# Editing a minibinder against RsmD

The target is the bacterial 16S rRNA (guanine(966)-N(2))-methyltransferase RsmD.

Target sequence: MRITGGQAKGRVLASLKGWNIRPTSDRVREAIFNLIGQDVTGLKILDLFAGTGSLGIEALSRGASRVLFIDNSLQSIKLIKKNLARSGYEPLGFVWKKDLTKGLPLRHPMLKEKFDLIFVDPPYEKEMIPPLLGELSDRDLLGSPAIAVAESFKTEMLPEVLGKLQMVKSRIYGETKISIYHFHPRITDNK

Starting binder: SARERLEIYSAFANENLADLEPEYEELIREAPDDPEKRRELEADLEEFRSEARTYDELLRRARR

Predicted starting complex, target first:
Amino acid sequence: MRITGGQAKGRVLASLKGWNIRPTSDRVREAIFNLIGQDVTGLKILDLFAGTGSLGIEALSRGASRVLFIDNSLQSIKLIKKNLARSGYEPLGFVWKKDLTKGLPLRHPMLKEKFDLIFVDPPYEKEMIPPLLGELSDRDLLGSPAIAVAESFKTEMLPEVLGKLQMVKSRIYGETKISIYHFHPRITDNK
Amino acid sequence: SARERLEIYSAFANENLADLEPEYEELIREAPDDPEKRRELEADLEEFRSEARTYDELLRRARR
Repeated sequence: MRITGGQAKGRVLASLKGWNIRPTSDRVREAIFNLIGQDVTGLKILDLFAGTGSLGIEALSRGASRVLFIDNSLQSIKLIKKNLARSGYEPLGFVWKKDLTKGLPLRHPMLKEKFDLIFVDPPYEKEMIPPLLGELSDRDLLGSPAIAVAESFKTEMLPEVLGKLQMVKSRIYGETKISIYHFHPRITDNK
Repeated sequence: SARERLEIYSAFANENLADLEPEYEELIREAPDDPEKRRELEADLEEFRSEARTYDELLRRARR
């Protein structure tokens, strides 16, 4: 697994094959940044169900200012910390063990800062994406503008609209569907 | 502000440790036959403990 762009392009990241961690492929990760933009300089990133941390670390390599990684697996937490060390981005990554099946811990101070780019890659067939994106949209946790990237199984149907989030793109890469949402709070306030 | 951020990070590191510590302690108790694995688990737990202590120390210095 390799960083595909930015300052750390080509750096090798660790993965645990055969575990419950399903890494986003280098191809899919590169395609995500082709869809949302190559340069995420200064953006604050939220990486939900972070797994190996590859998406958030890719964003750091491409100029993001900070990433909050959230996962409930000890194996994931350990991998993310290892990969932050391997990439040299330890000071910019915060790794949090939380069970997101119960929703976001919305009152926690770490979530008080607004996020500009959100990755959401829950276990397939759990239908967690719409509730989590809805909470992000409703709870003033998103910058203006903000982008949410949802990773799902190719056949999972996701809503076109979730509160103030509107799907603008959807692409299939093998078994994976990438859905891009844009946050538009001012447009909805005028209607 | 820098101090408000340190308060947030200190609270985060301690809450994260509170979630992780019981799980690591159980794994350490349940893995008696592999000294290398036990040492790895203990080292992992110590990293989280050290992170919490680091932010606590930085916050204490910032308060003076």

Every structure and binding outcome here comes from prediction, and none was measured.

## Candidate 1

With D19→E, E7→A, E26→R and A43→G, the binder scored level with the starting design, which was kept. D19 had formed a salt bridge with the target's K98, whereas the longer glutamate lay against neighbouring K97. The other edited positions made no lasting contact before or after.

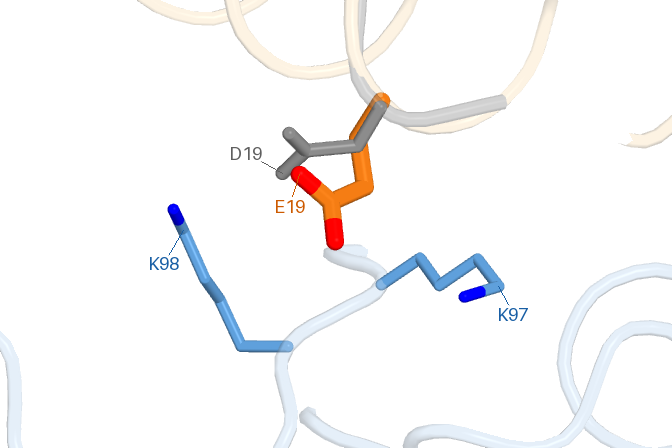
D19→E beside target K97 and K98, with the old side chain gray, the new one orange and target residues blue. Here and below, any dashes link polar atoms that lie close in one sampled model; a bond that most other predictions lack is treated as absent in the text.

## Candidate 2

Y9→K and A11→F were predicted to stabilize the complex greatly, and this became the best design so far. Y9 had rested on the target's F94 and M110. Lysine kept the F94 contact and added hydrogen bonds to the backbone of E90 and G93. On the same first helix, phenylalanine reached target W96, H108 and M110, where alanine had made no steady contact. Both gains make chemical sense, but the pose also shifted, so neither edit can take sole credit.

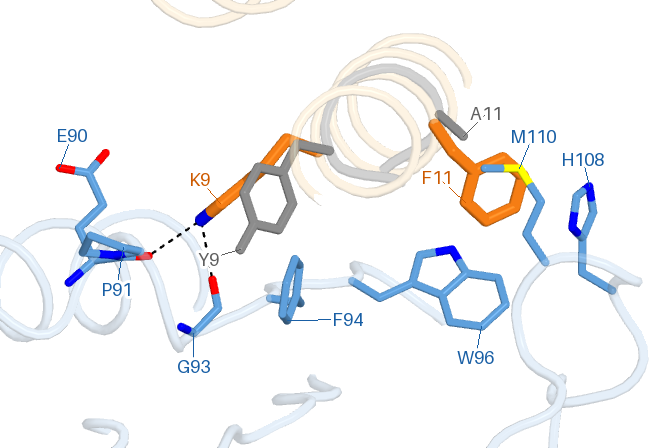
Y9→K and A11→F near target E90, G93, F94, W96, H108 and M110, with the old binder superposed on the new pose.

## Candidate 3

R5→K, L20→V, L27→T and Y55→W scored below the best design so far. R5 had lain across the target's P91 and F94, while lysine only grazed F94. Valine preserved L20's contacts with target L74 and K97, and positions 27 and 55 lost marginal ones. The binder's E23 also lost its salt bridge to K97, so the cost may have been spread out.

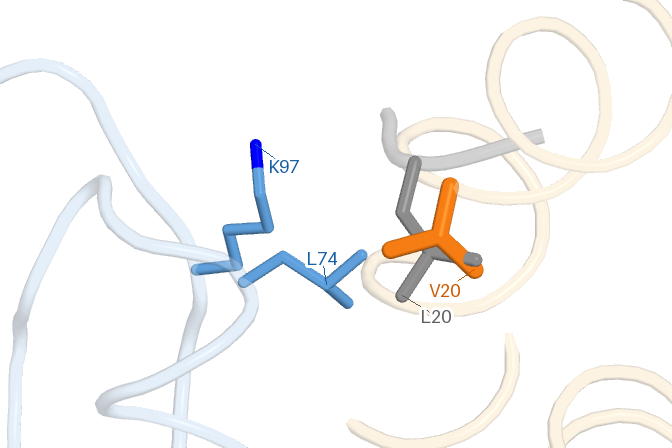
L20→V next to target L74 and K97.

## Candidate 4

The pair F12→Y and L20→F was predicted to bind much worse. F12 had sat among the target's L68, F94, W96 and L111; tyrosine exchanged L111 for P109 and M110. Position 20 kept its partners. A hydroxyl may be unwelcome in such a nonpolar site, or the larger residue 20 may have crowded its neighbours, but the contacts did not settle this.

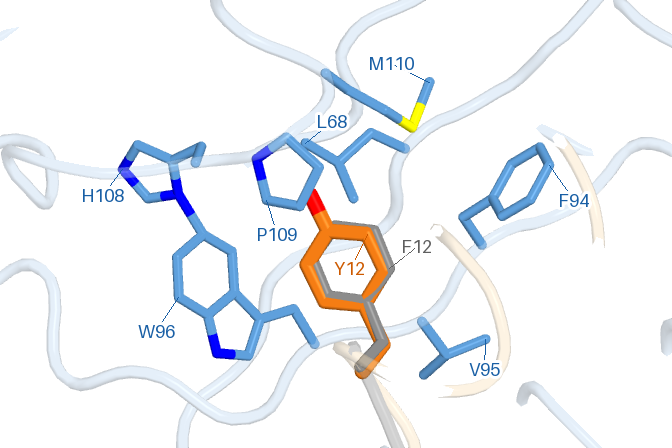
F12→Y among target L68, F94, W96, P109 and M110.

## Candidate 5

Together, I8→V, F12→W, E15→Q and E23→K scored far below the best design so far. The binder moved to a different surface, with W12 near the target's I36, L43 and L117, and V8 near D39 and L43. The salt bridges from binder E15 and E23 to target K98 and K97 disappeared. Removing those acids while enlarging residue 12 plausibly spoiled the original fit.

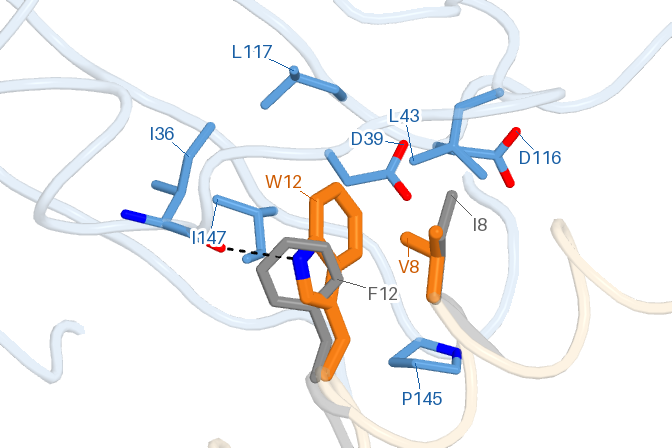
F12→W and I8→V near target I36, D39, L43 and L117, with the old binder superposed on the new pose.

## Candidate 6

I8→S with E47→A was predicted to bind better, and both edits were carried forward. Isoleucine had touched the target's F94 and M110, while serine touched only F94. Position 47, on the second helix, had no steady partner either way. The contacts did not explain the gain, though position 8 apparently did not need a bulky hydrophobic residue.

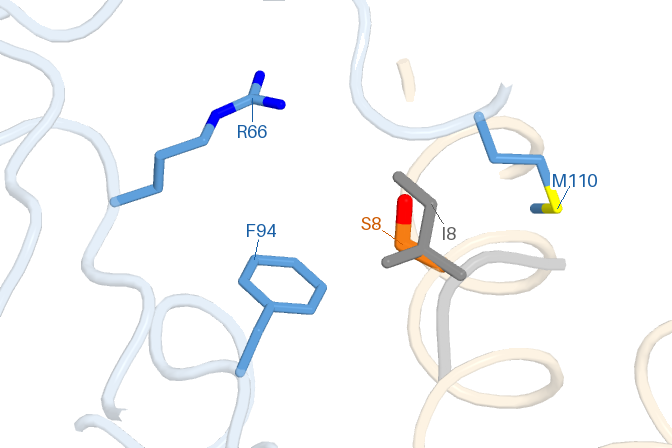
I8→S with target R66, F94 and M110.

## Candidate 7

The edits K9→P, E15→K, D19→L and Y24→H were predicted to destabilize the complex severely. The binder could not be placed reliably. Proline tends to disrupt helices and cannot supply K9's side-chain hydrogen bonds. The other edits removed acids paired with the target's K98 and K97 and changed the ring resting on its L74. Any of these could have contributed.

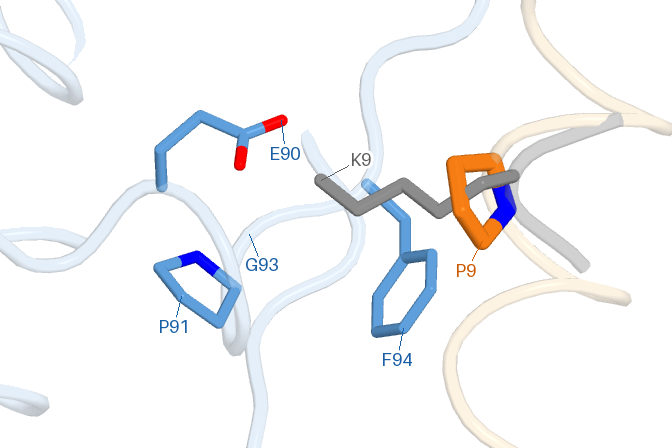
K9→P near target E90, P91, G93 and F94, with the variant overlaid on the earlier pose.

## Candidate 8

E4→A and R5→Y left predicted binding essentially unchanged, and neither was adopted here. Tyrosine covered the target's P91 and F94 as arginine had, suggesting that either flat-ended side chain could serve. Position 4 stayed clear of the target.

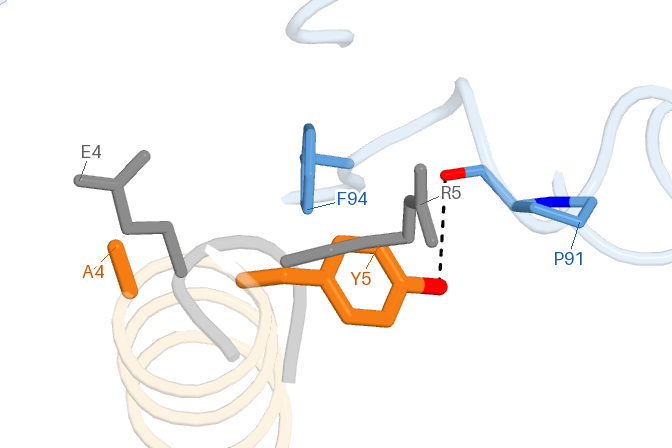
R5→Y and E4→A, shown with target P91 and F94.

## Candidate 9

Combining R5→Y, D19→A, A43→G and D44→E scored above the best design so far and replaced it. On the second helix, E44 kept the salt bridge to the target's K78 and also lay along that side chain, probably thanks to its extra methylene. A19 gave up a salt bridge to target K97 but stayed in contact, and Y5 again covered P91 and F94. R5→Y and A43→G had appeared in neutral candidates, which points toward positions 19 and 44 without isolating either.

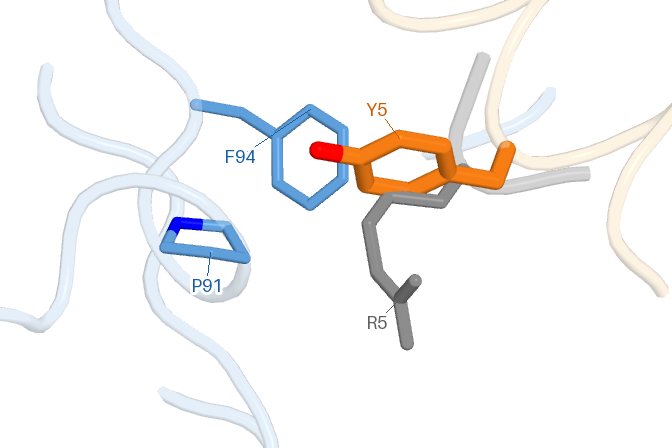
R5→Y against target P91 and F94.

## Candidate 10

Predicted binding was far worse with Y5→E, N16→F, A19→D and E44→Y, and no dependable binding position emerged. N16 had hydrogen-bonded to the target backbone at V95 and K97, which a phenyl ring cannot do. The ring at position 5 and the acid facing target K78 were removed too, so the cause remained ambiguous.

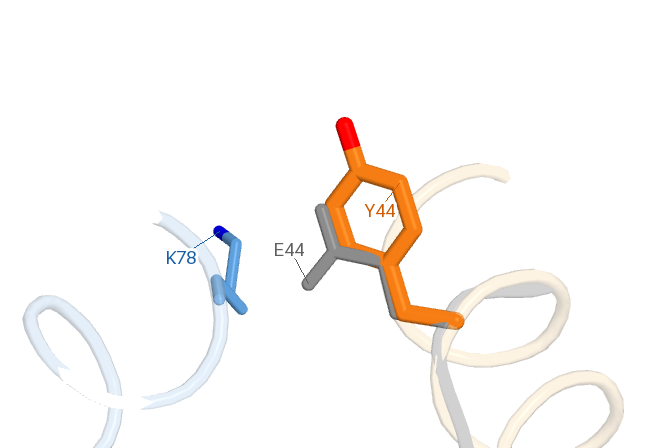
E44→Y near target K78, with the variant overlaid on the earlier pose.

## Candidate 11

E15→L and E44→M scored well below the best design so far. The new side chains still touched the target's W96 and K78, respectively. However, E15's hydrogen bond to W96 and salt bridge to K98 were gone, as was E44's salt bridge to K78. Nonpolar contact seemed a poor substitute.

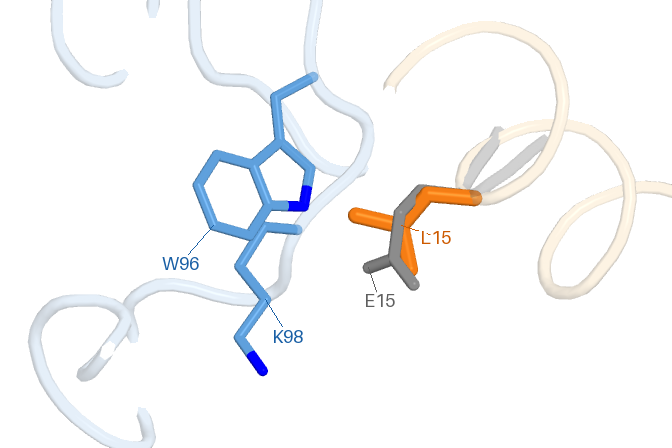
E15→L beside target W96 and K98.

## Candidate 12

E44→Y with E46→K was predicted to bind worse. Tyrosine leaned on the target's K78 but could not pair with its charge. Position 46 had no stable contact in either form, making the lost salt bridge the likelier cause.

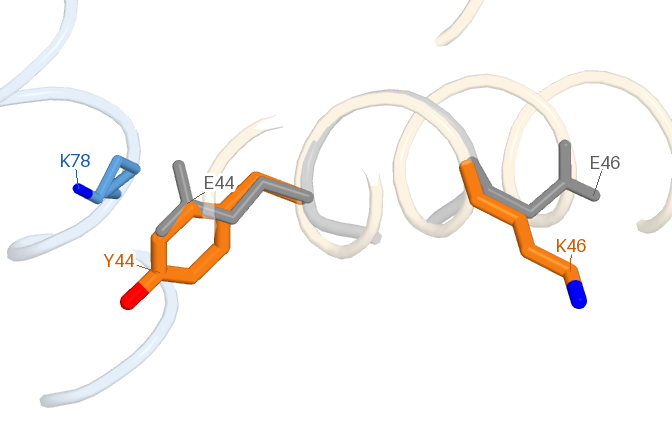
E44→Y and E46→K, shown with target K78.

## Candidate 13

F11→R and A19→D were predicted to destabilize the complex. F11 had contacted the target's W96 and H108; arginine touched H108 and P109 but left W96. D19 regained its salt bridge to K97, while the binder's E15 lost its own to K98. The recovered charge pair apparently did not offset these losses.

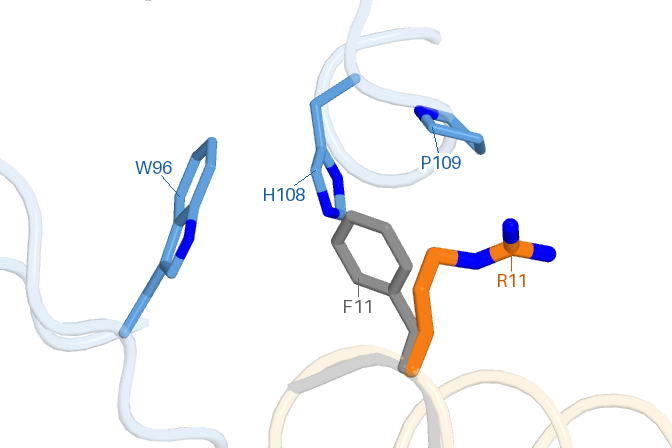
F11→R near target W96, H108 and P109.

## Candidate 14

With E15→N and Y24→R, the binder scored far below the best design so far. Shorter and uncharged, asparagine only brushed the target's W96 and K97, losing glutamate's hydrogen bond and salt bridge. Arginine did not maintain Y24's contact with target L74. Either loss may have mattered.

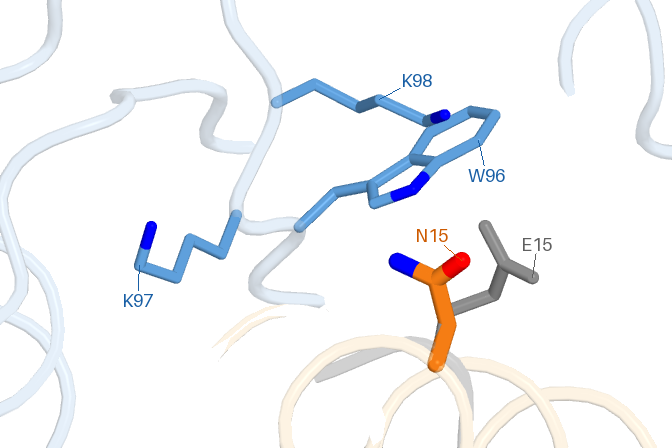
E15→N with target W96, K97 and K98.

## Candidate 15

F11→L and E44→L were predicted to bind much worse. L11 touched the target's M110 instead of W96 and H108, and the binder's E15 lost its hydrogen bond to W96. L44 contacted target I77 and K78 without a salt bridge. Hydrophobicity alone seemed unable to replace the ring and the charge.

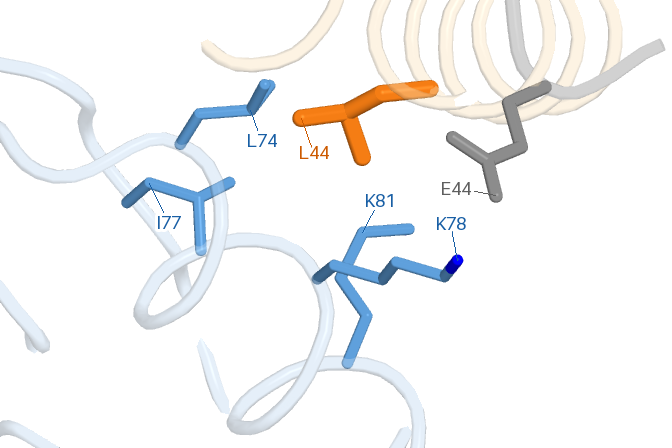
E44→L among target L74, I77, K78 and K81.

## The final design

Candidate 9 was the best overall, predicted to bind far better than the start and with a confidently modelled interface. It carried R5→Y, I8→S, Y9→K, A11→F, D19→A, A43→G, D44→E and E47→A.

Final binder: SAREYLESKSFFANENLAALEPEYEELIREAPDDPEKRRELEGELEAFRSEARTYDELLRRARR

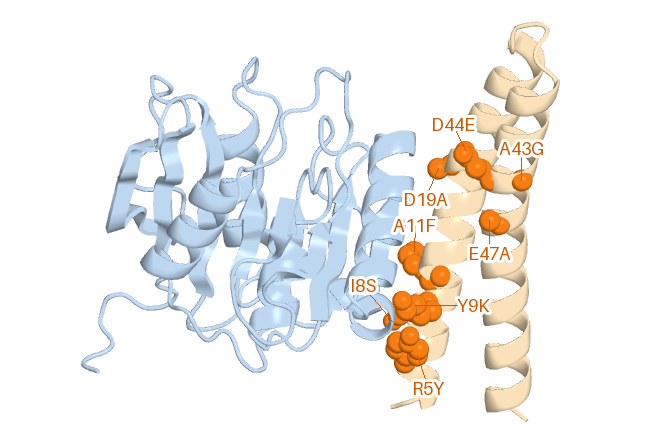
The final complex, with the target pale blue, the binder pale orange and side chains that differ from the start as orange spheres.

## What this target wants

Since edits always came in groups, these preferences are inferences. The predictions favor a first helix lying along the target's G93–K97 strand. There, binder F11 meets W96 and H108, and F12 fits among L68, F94, W96 and M110. Binder K9 and N16 supply hydrogen bonds to the target backbone. Position 5 accepts tyrosine or arginine over P91 and F94, positions 8 and 19 can be small, and L20 and Y24 cover the target's L74.

Around this core, the predictions favor acids facing lysines: binder E15 with K98, E23 with K97 and, from the second helix, E44 with K78 and E51 with K81. Beside them, the binder's F48 rests on I77 and the lysine side chains, although positions 48 and 51 were never varied.

The predictions argue against removing the acid at 15 or 44, replacing the ring at 11, enlarging F12, putting proline at 9 or losing the amide at 16. Every candidate with such an edit scored below the design it came from.